# A nanobody against a CinA family protein

The nanobody in this study covered a largely helical patch of a CinA family protein from Alteromonadaceae, along with neighboring loops and a little of a strand. Small nonpolar side chains lay there among charged ones. All structures and effects on binding described here came from computation, and none has been tested by experiment.

Target sequence: MTYLKENTKTALESIAQFCIEKELSVSCAESCTAGGIAYALTEIEGASSWFKESYVTYANSAKMHLVYVDEEILNKHGAVSEQTVVAMVKGCCARAAADIGISVSGIAGPGGGSEEKPVGTVWFAWSVAGEVVTAKQIFPGDRTAVRQAAIDFAITELAQQLIRR

Starting nanobody sequence: QVQLQESGGGLVQPGGSLRLSCAASGSISSINIMGWYRQPPGKQREWVATIIRSGNTNYADSVKGRFAISRDNAKNTVYLQMNDLKPEDTAVYYCNAFEGYSTSWGQGTQVTVSS

Structure prediction before any mutation:
């Protein structure tokens, strides 16, 4: 069970209220978080009214197959890149018929890092009404800490973007 | 980067039909995802319909069964057939294309459904 910070719980309530009031839906494409974002989003009672489906795109082939990421993007930029999370979020919204999307791809460790992309590197994308915002974070700690931080960041940042709308 | 131009908007009575066209400046055969969005007066832009390269389509609940998206790769054009139009369909309609990691938007076409 992912432990949610108090700020993350508040963000979830804000997202749910926004989606219910605006009659909007959310989906996500998750690599390193492995469904943890979807798990957190569904913590809110009644989430089935605005969250229908999501995609765990753990392998590169799943990114291509499930959310339509071009192989060229993965070959050129790697799975952990701005270009890949942008493609992931657009694909998941298209497939899920979702108004809002979240995508996450990163290196939770202990291996898989490089000098350019050290362990803890996580790229994010959010799509709202077809406009995409991205972010990169380098989280400290072990595999579990990186994955939990990524879940918290993805959710709290979405809530902030929705408040500004 | 592909440039998009919408056309076919106008004034129509409730229950009427319009077909919107989105002409691209180049080939659309390689474009993964194309779609339509709309911005009603005084409201935020909202998603309407999507078509992916394979031909699969999805629709917002508010238009499902009334609207149909299609693409003609030979003409580099995406269409939105809008039937049984309602006053709440009044909006500026925007075409959108996503290729690789880049998004392109058209300038929009006005659809007004008089009640």
């Amino acid at each position: 069970m992912t432990y949610l910070k108090e700020n993350t719980k508040t963000a979830l309530e804000s997202i749910a209220q926004f989606c219910i009031e605006k009659e909007l839906s959310v989906s996500c494409a998750e690599s390193c978080t492995a469904g943890g974002i979807a798990y957190a989003l569904t913590e809110i009672e009644g989430a089935s009214s605005w969250f229908k489906e999501s995609y765990v795109t753990y392998a590169n082939s799943a990114k291509m197959h499930l959310v339509y990421v071009d192989e060229e993007i993965l070959n050129k930029h790697g799975a952990v890149s701005e270009q890949t999370v942008v493609a992931m979020v657009k694909g998941c919204c298209a497939r899920a018929a979702a108004d809002i999307g979240i995508s996450v791809s990163g290196i939770a460790g202990p291996g898989g890092g490089s000098e350019e992309k050290p362990v803890g590197t996580v790229w994010f994308a959010w799509s709202v009404a077809g406009e995409v915002v991205t972010a990169k974070q380098i989280f400290p700690g072990d595999r579990t800490a990186v994955r939990q931080a990524a879940i918290d960041f993805a959710i709290t940042e979405l809530a902030q973007q929705l408040i500004r709308r | 980067q592909v440039q998009l131009q919408e056309s076919g908007g106008g004034l129509v009575q409730p229950g009427g039909s319009l077909r919107l066209s989105c002409a691209a400046s180049g080939s659309i055969s390689s474009i993964n995802i194309m779609g339509w969005y709309r911005q009603p007066p005084g409201k935020q832009r909202e998603w309407v319909a999507t078509i992916i390269r394979s031909g699969n389509t999805n629709y917002a609940d508010s238009v499902k069964g009334r609207f149909a998206i299609s693409r003609d790769n030979a003409k580099n054009t995406v269409y939105l057939q809008m039937n049984d139009l309602k006053p709440e369909d009044t909006a500026v309609y925007y075409c959108n294309a996503f290729e690789g990691y880049s998004t392109s938007w058209g300038q929009g076409t006005q659809v007004t459904v008089s009640s």

Residues are numbered sequentially along each chain, rather than by an antibody scheme. Every substitution was in the binder. Each mutant was built from, and compared with, the best design so far, called the current lead.

## CDR2 and CDR1 at the target's Ala94

The first mutant changed Asn58 to Tyr, and the predicted result was a large setback. In the starting design, this CDR2 asparagine hydrogen-bonded to the backbone of the target's Ala94 and Arg95 and rested against Ala97. With tyrosine, the binder could not be placed reliably. A compact amide suits exposed backbone, and a long aromatic side chain probably could not reproduce its geometry.

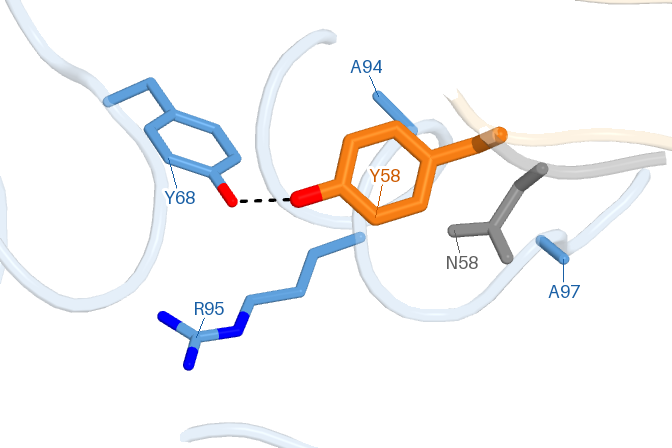
Asn58 to Tyr near the target's Tyr68, Ala94, Arg95 and Ala97, with the old side chain gray, the new one orange and target residues blue. Only one of the repeated predictions is pictured each time, with dashes for its possible hydrogen bonds; some don't hold up in repeat predictions, and the text doesn't count them.

Changing Ile33 to Tyr in CDR1 probably left the binder holding the target far less tightly. Isoleucine had lain against the target's Lys90 and Ala94, whereas the mutant had no dependable modeled position. Tyrosine's extra length or its hydroxyl, which is costly to bury without a partner, may have been responsible. The starting design remained the current lead.

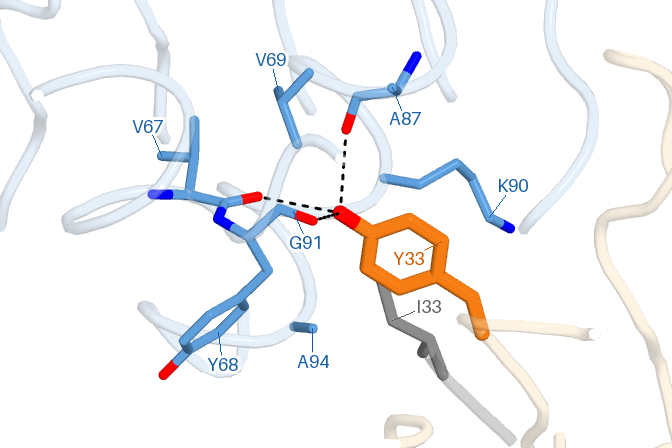
Ile33 to Tyr, with target residues including Tyr68, Lys90, Gly91 and Ala94.

## CDR3 and CDR1 around the target's Lys90

Predicted binding after changing Glu99 to Lys was stronger. Neither side chain at this CDR3 position made a lasting contact with the target, so the contacts did not explain the gain. Reversing a charge can alter longer-range electrostatics, but that was only a possibility here. This mutant became the current lead.

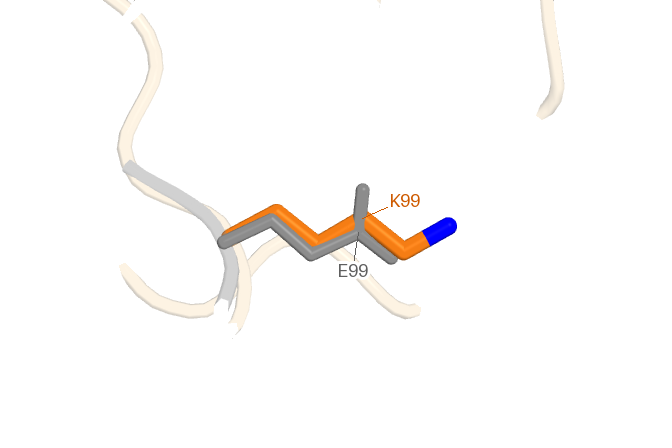
Glu99 to Lys, with no target residue close enough to be drawn.

Combining Ile33 to Phe with Thr103 to Asp likely favored complex formation. Phenylalanine kept isoleucine's contacts with the target's Lys90 and Ala94 and extended to Tyr68 and Gly91. Glycine has no side chain, so it leaves room for a flat ring to settle against a helix. In CDR3, threonine had only grazed the target's Lys90, while aspartate formed a salt bridge with it.

Elsewhere, the binder's Ile52 reached the target's Ala94 as Thr50 lost touch with it, and the binder's Arg45 lost its salt bridge to the target's Glu131. Either substitution could have supplied the gain, and both were carried forward.

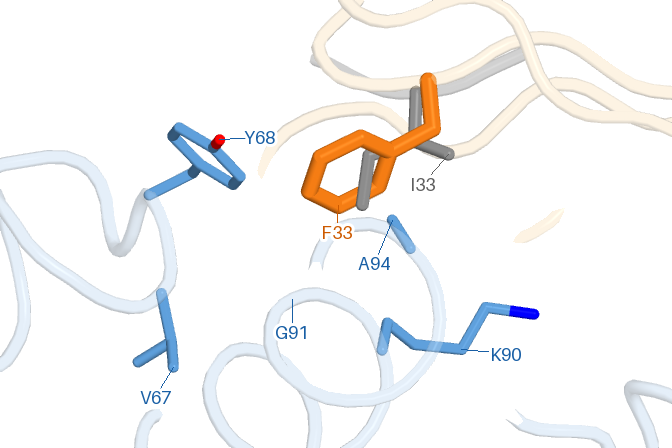
Ile33 to Phe beside the target's Val67, Tyr68, Lys90, Gly91 and Ala94.

The next mutant paired Phe33 to Asn with Asp103 to Ser, and the computed outcome was a major setback. No trustworthy complex emerged. Asparagine offered a small polar group where the ring had covered nonpolar surface, and serine lacked the charge to pair with the target's Lys90. Their separate costs could not be told apart.

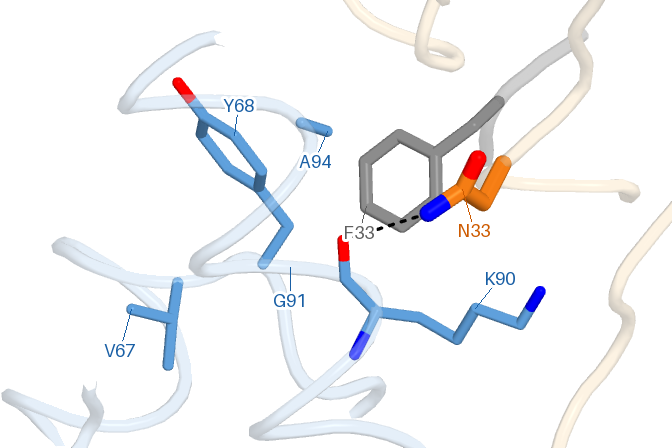
Phe33 to Asn, shown with the target's Tyr68, Lys90, Gly91 and Ala94.

Phe33 to Leu together with Asp103 to Tyr probably loosened binding greatly. Again, the binder's placement was uncertain. Leucine preserved nonpolar character but not the ring's flat shape, while tyrosine replaced the salt-bridging carboxylate with neutral bulk. Since the similarly sized isoleucine had been accommodated at position 33, leucine could not simply be assumed to be the culprit.

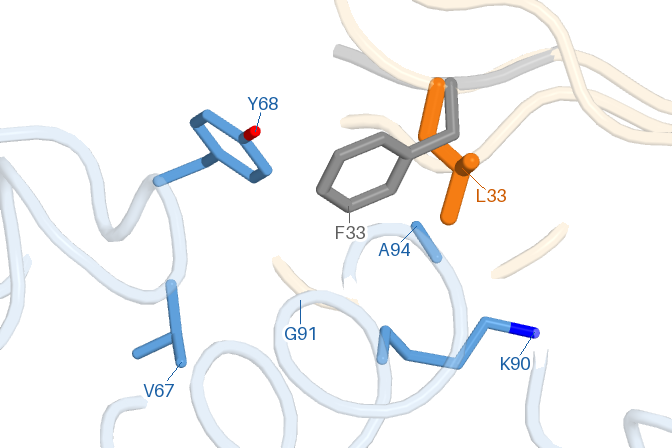
Phe33 to Leu, laid onto the current lead's pose near the target's Tyr68, Lys90, Gly91 and Ala94.

## The loops near the target's Asp70 and Tyr68

After changing Arg53 to Lys in CDR2, predicted binding was about the same. Arginine had formed a salt bridge with the target's Asp70, and lysine found no regular partner, although it kept the positive charge. This suggested that the bridge itself was dispensable in this design. The current lead kept arginine.

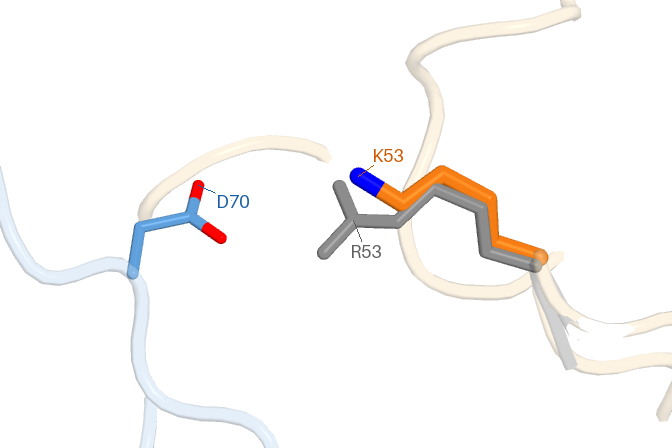
Arg53 to Lys near the target's Asp70.

Changing Gly100 to Ser in CDR3 likely left complex formation essentially unaffected. Both residues only brushed the target's Asp70, Ile73 and Ala87, although the binder's Asn32 lost its hydrogen bond to the backbone of the target's Tyr68. There seemed to be room for a small side chain but little for it to do, and glycine was retained.

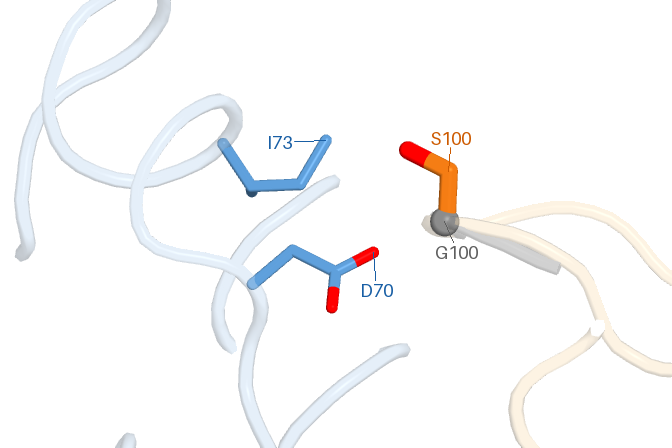
Gly100 to Ser beside the target's Asp70 and Ile73.

For Phe33 to Asp with Asp103 to Leu, the prediction was a severe setback. The modeling did not settle on a convincing complex. The pair put a carboxylate on the largely nonpolar patch around the target's Gly91 and Ala94 and removed the one that had paired with Lys90. An acid near that lysine apparently was not enough, and where it sat may have mattered.

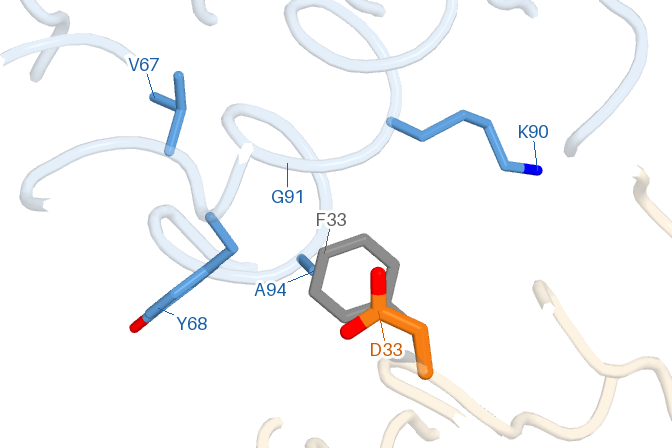
Phe33 to Asp, overlaid on the current lead's pose with the target's Tyr68, Lys90, Gly91 and Ala94.

Ile31 to Leu in CDR1, made with Ser54 to Asn in CDR2, probably tightened binding. Position 31 had no persistent target contact before or after, and asparagine made only a glancing one with the target's Tyr68, where serine had made none. The clearer changes were in CDR3, where Lys99 gained a salt bridge to the target's Asp70 and Tyr101 gained contact with the target's Val86. The substitutions may have acted indirectly by adjusting how the loops sat, though neither was tested alone. This mutant became the current lead.

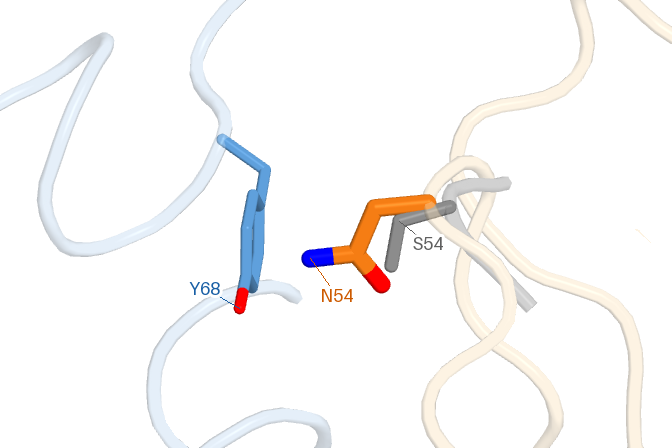
Ser54 to Asn next to the target's Tyr68.

## CDR3 along the helix from the target's Gln83 to Lys90

Binding after Arg53 to Thr and Phe98 to Met was predicted to be much weaker. Threonine could not keep arginine's salt bridge to the target's Asp70, and the bridge from the binder's Lys99 disappeared too. Phenylalanine in CDR3 had covered the target's Val86, Ala87 and Lys90, but the flexible methionine missed Ala87. A new hydrogen bond from the binder's Asn96 to the target's Lys90 apparently did not compensate. Lost charge pairing, poorer packing or both could have caused the decline.

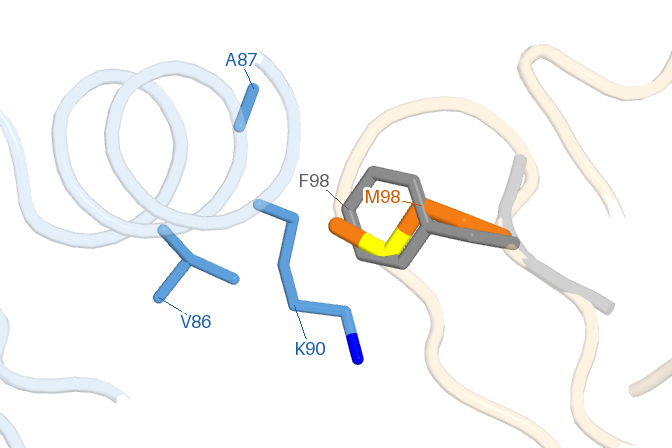
Phe98 to Met against the target's Val86, Ala87 and Lys90.

Tyr101 to Arg combined with Asp103 to Glu likely disfavored complex formation strongly. Tyrosine had rested on the target's Ile73, Gln83 and Val86, and aspartate had paired with Lys90, but the mutant's binding position was unresolved. Glutamate preserved the charge at position 103, whereas arginine brought a new charge to a mostly nonpolar patch. Arginine was thus the more plausible cause, although this pair could not establish that.

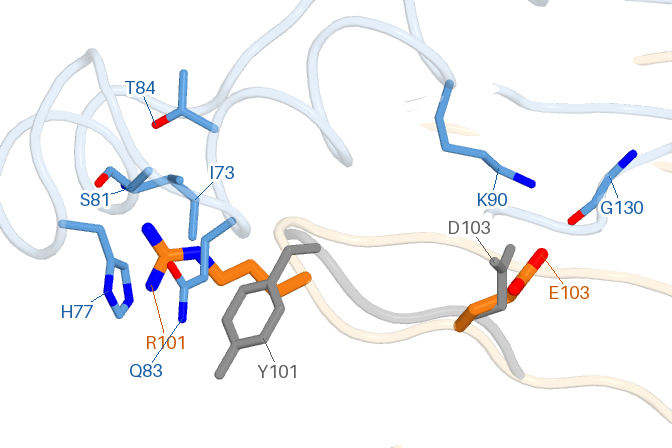
Tyr101 to Arg and Asp103 to Glu, laid onto the current lead's pose near the target's Ile73, His77, Gln83, Lys90 and Gly130.

The computed verdict on Arg53 to Lys with Phe98 to Ile was a large setback. This time lysine kept the salt bridge to the target's Asp70, but isoleucine touched only Lys90, giving up Val86 and Ala87. The interface also shifted. The binder's Phe33, Tyr37 and Tyr101 gained contacts with the target's Ala87, Lys90 and Glu82, respectively, while its Asn32, Phe33 and Gln44 lost contacts with the target's Asp70, Ala94 and Arg165. Because Arg53 to Lys had been neutral in an earlier lead, the loss of the ring at position 98 was the likelier cause.

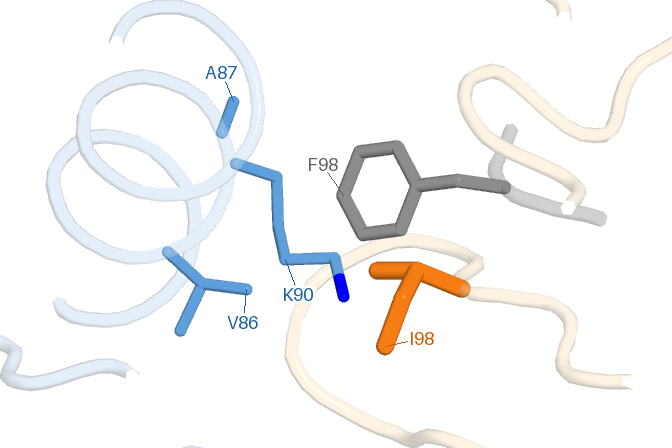
Phe98 to Ile, shown with the target's Val86, Ala87 and Lys90.

Tyr59 to Arg alongside Tyr101 to Arg probably left the binder far less tightly bound. No reliable arrangement was found for the complex. Tyr59 in CDR2 had only skimmed the target's Ala97, whereas Tyr101 had lain across Ile73, Gln83 and Val86. Suspicion again fell on position 101, though an effect from position 59 could not be excluded.

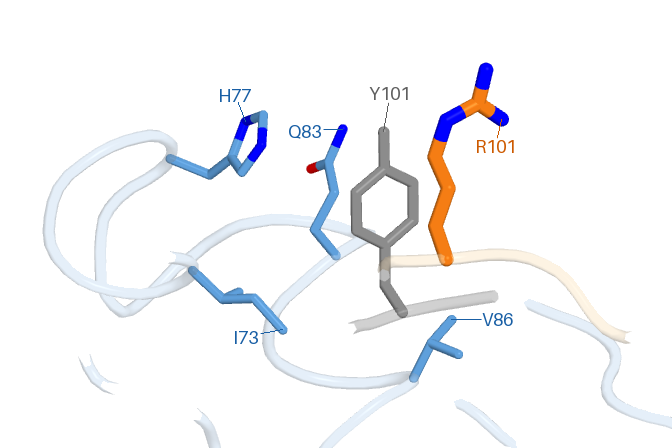
Tyr101 to Arg among the target's Ile73, His77, Gln83 and Val86.

With Asn96 to Asp and Asp103 to Glu, both in CDR3, modeled binding was about the same. Position 96 stayed in only slight contact with the target's Lys90, and glutamate maintained the salt bridge to it. A flexible lysine can plausibly meet either length of acid, which strengthened the case against Arg101 in the earlier mutant containing Glu103. Neither substitution was kept.

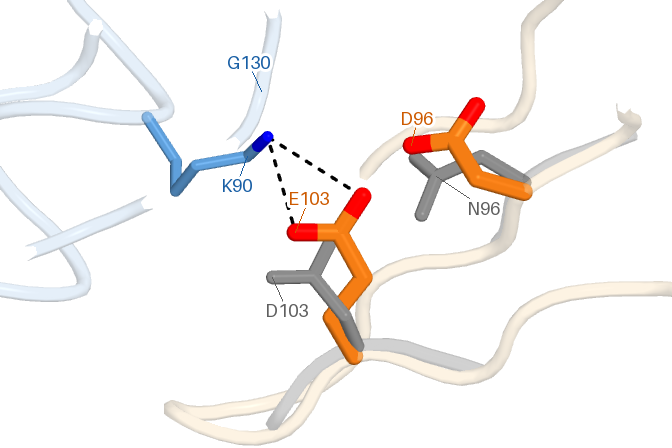
Asn96 to Asp and Asp103 to Glu near the target's Lys90 and Gly130.

## CDR2 over the target's Tyr68 and Ala94

Thr50 to Val with Ile52 to Tyr likely worked strongly against complex formation. Threonine, which touched the target's Ala94 in the current lead, gave way to a valine that hardly reached it. Tyrosine kept isoleucine's contacts with the target's Tyr68 and Ala94 and added a hydrogen bond to the Ala94 backbone.

However, the binder's Asn58 lost its own bond to that backbone, and Phe33 lost contact with the target's Tyr68 and Gly91. New contacts from the binder's Trp47 to the target's Asp99, and from its Asp103 to the target's Lys90, seemingly did not make up the difference. The larger ring may have displaced well-seated neighbors, though valine's share was unknown.

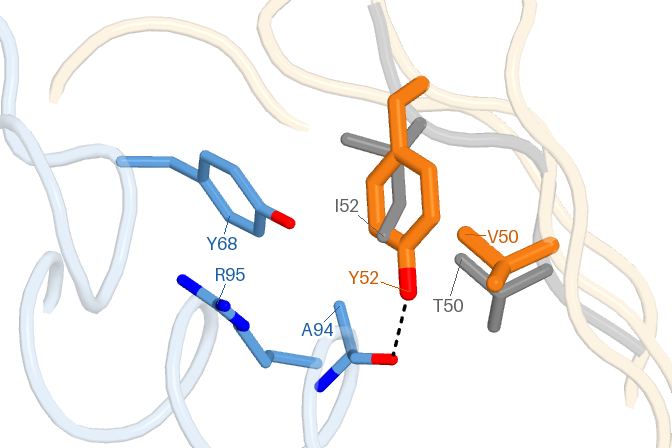
Thr50 to Val and Ile52 to Tyr beside the target's Tyr68, Ala94 and Arg95.

## CDR3 at the target's Ile73 and Gln83

Changing Tyr101 to Leu alone was predicted to be a major setback. Leucine still met the target's Gln83 but no longer reached Ile73 or Val86. Nonpolar character was therefore not sufficient, and the patch seemed to need the reach and broad face of tyrosine.

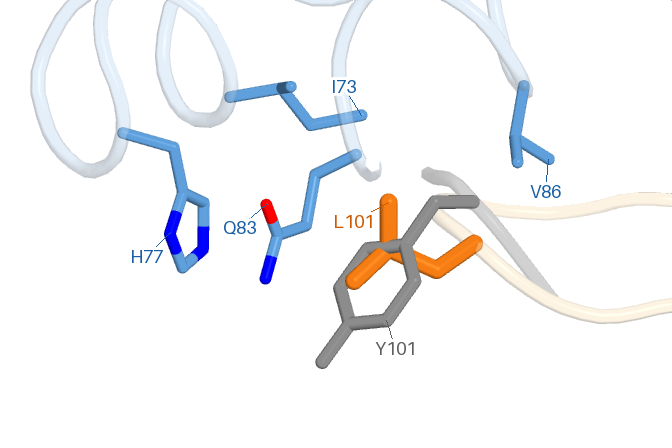
Tyr101 to Leu near the target's Ile73, His77, Gln83 and Val86.

Arg53 to Lys with Tyr101 to Arg probably weakened binding greatly. The model could not place the binder with any certainty, leaving the fate of the contacts with the target's Asp70, Ile73, Gln83 and Val86 unknown. Lysine at position 53 had been tolerated on its own, while every mutant with Arg101 had fared badly. Arginine had length, but presumably could not replace a neutral ring.

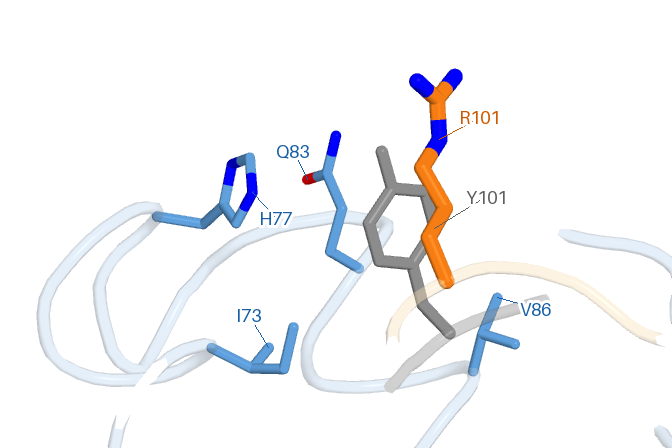
Tyr101 to Arg, superimposed on the current lead's pose with the target's Ile73, His77, Gln83 and Val86.

## The whole interface

The best design overall was the lead obtained with Ile31 to Leu and Ser54 to Asn, which also carried Glu99 to Lys, Ile33 to Phe and Thr103 to Asp. It was predicted to bind far better than the starting nanobody, and its interface was modeled with confidence.

Final nanobody sequence: QVQLQESGGGLVQPGGSLRLSCAASGSISSLNFMGWYRQPPGKQREWVATIIRNGNTNYADSVKGRFAISRDNAKNTVYLQMNDLKPEDTAVYYCNAFKGYSDSWGQGTQVTVSS

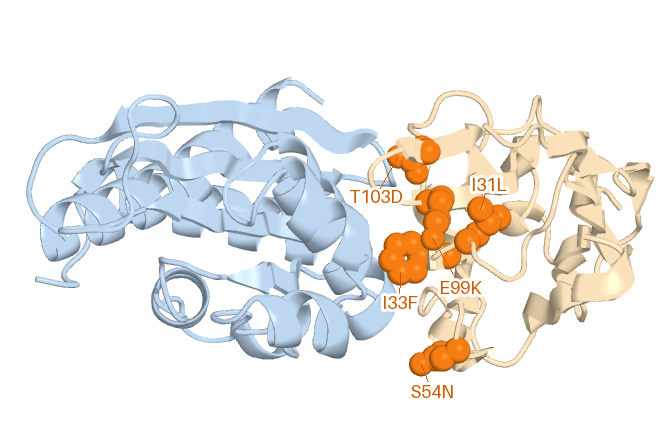
The whole final complex, with the target pale blue, the binder pale orange and the side chains that differ from the start as orange spheres.

Against this target, the predictions favored aromatic rings spread over the helices: the binder's Phe33 over the target's Tyr68, Lys90, Gly91 and Ala94, Phe98 over Val86, Ala87 and Lys90, and Tyr101 over Ile73, Gln83 and Val86. Of these, only Tyr101 was shown by a single substitution to outperform a smaller side chain.

They also favored complementary charges, with an acid at binder position 103 facing the target's Lys90 and basic residues at 53 and 99 near the target's Asp70. The binder's Asn58 and Asn32 supplied compact amides for hydrogen bonding to the target's backbone. Framework residues Tyr37, Gln44, Arg45, Trp47 and Trp105 completed the interface around the target's Ala97, Ala129, Gly130 and Arg165, but were never varied.

The predictions argued against tyrosine at binder positions 33 and 58 and leucine at 101. With less certainty, because the substitutions came in pairs, they also disfavored arginine at 101, small polar residues at 33, nonaromatic residues at 98, extra bulk at 52 and removal of the acid at 103.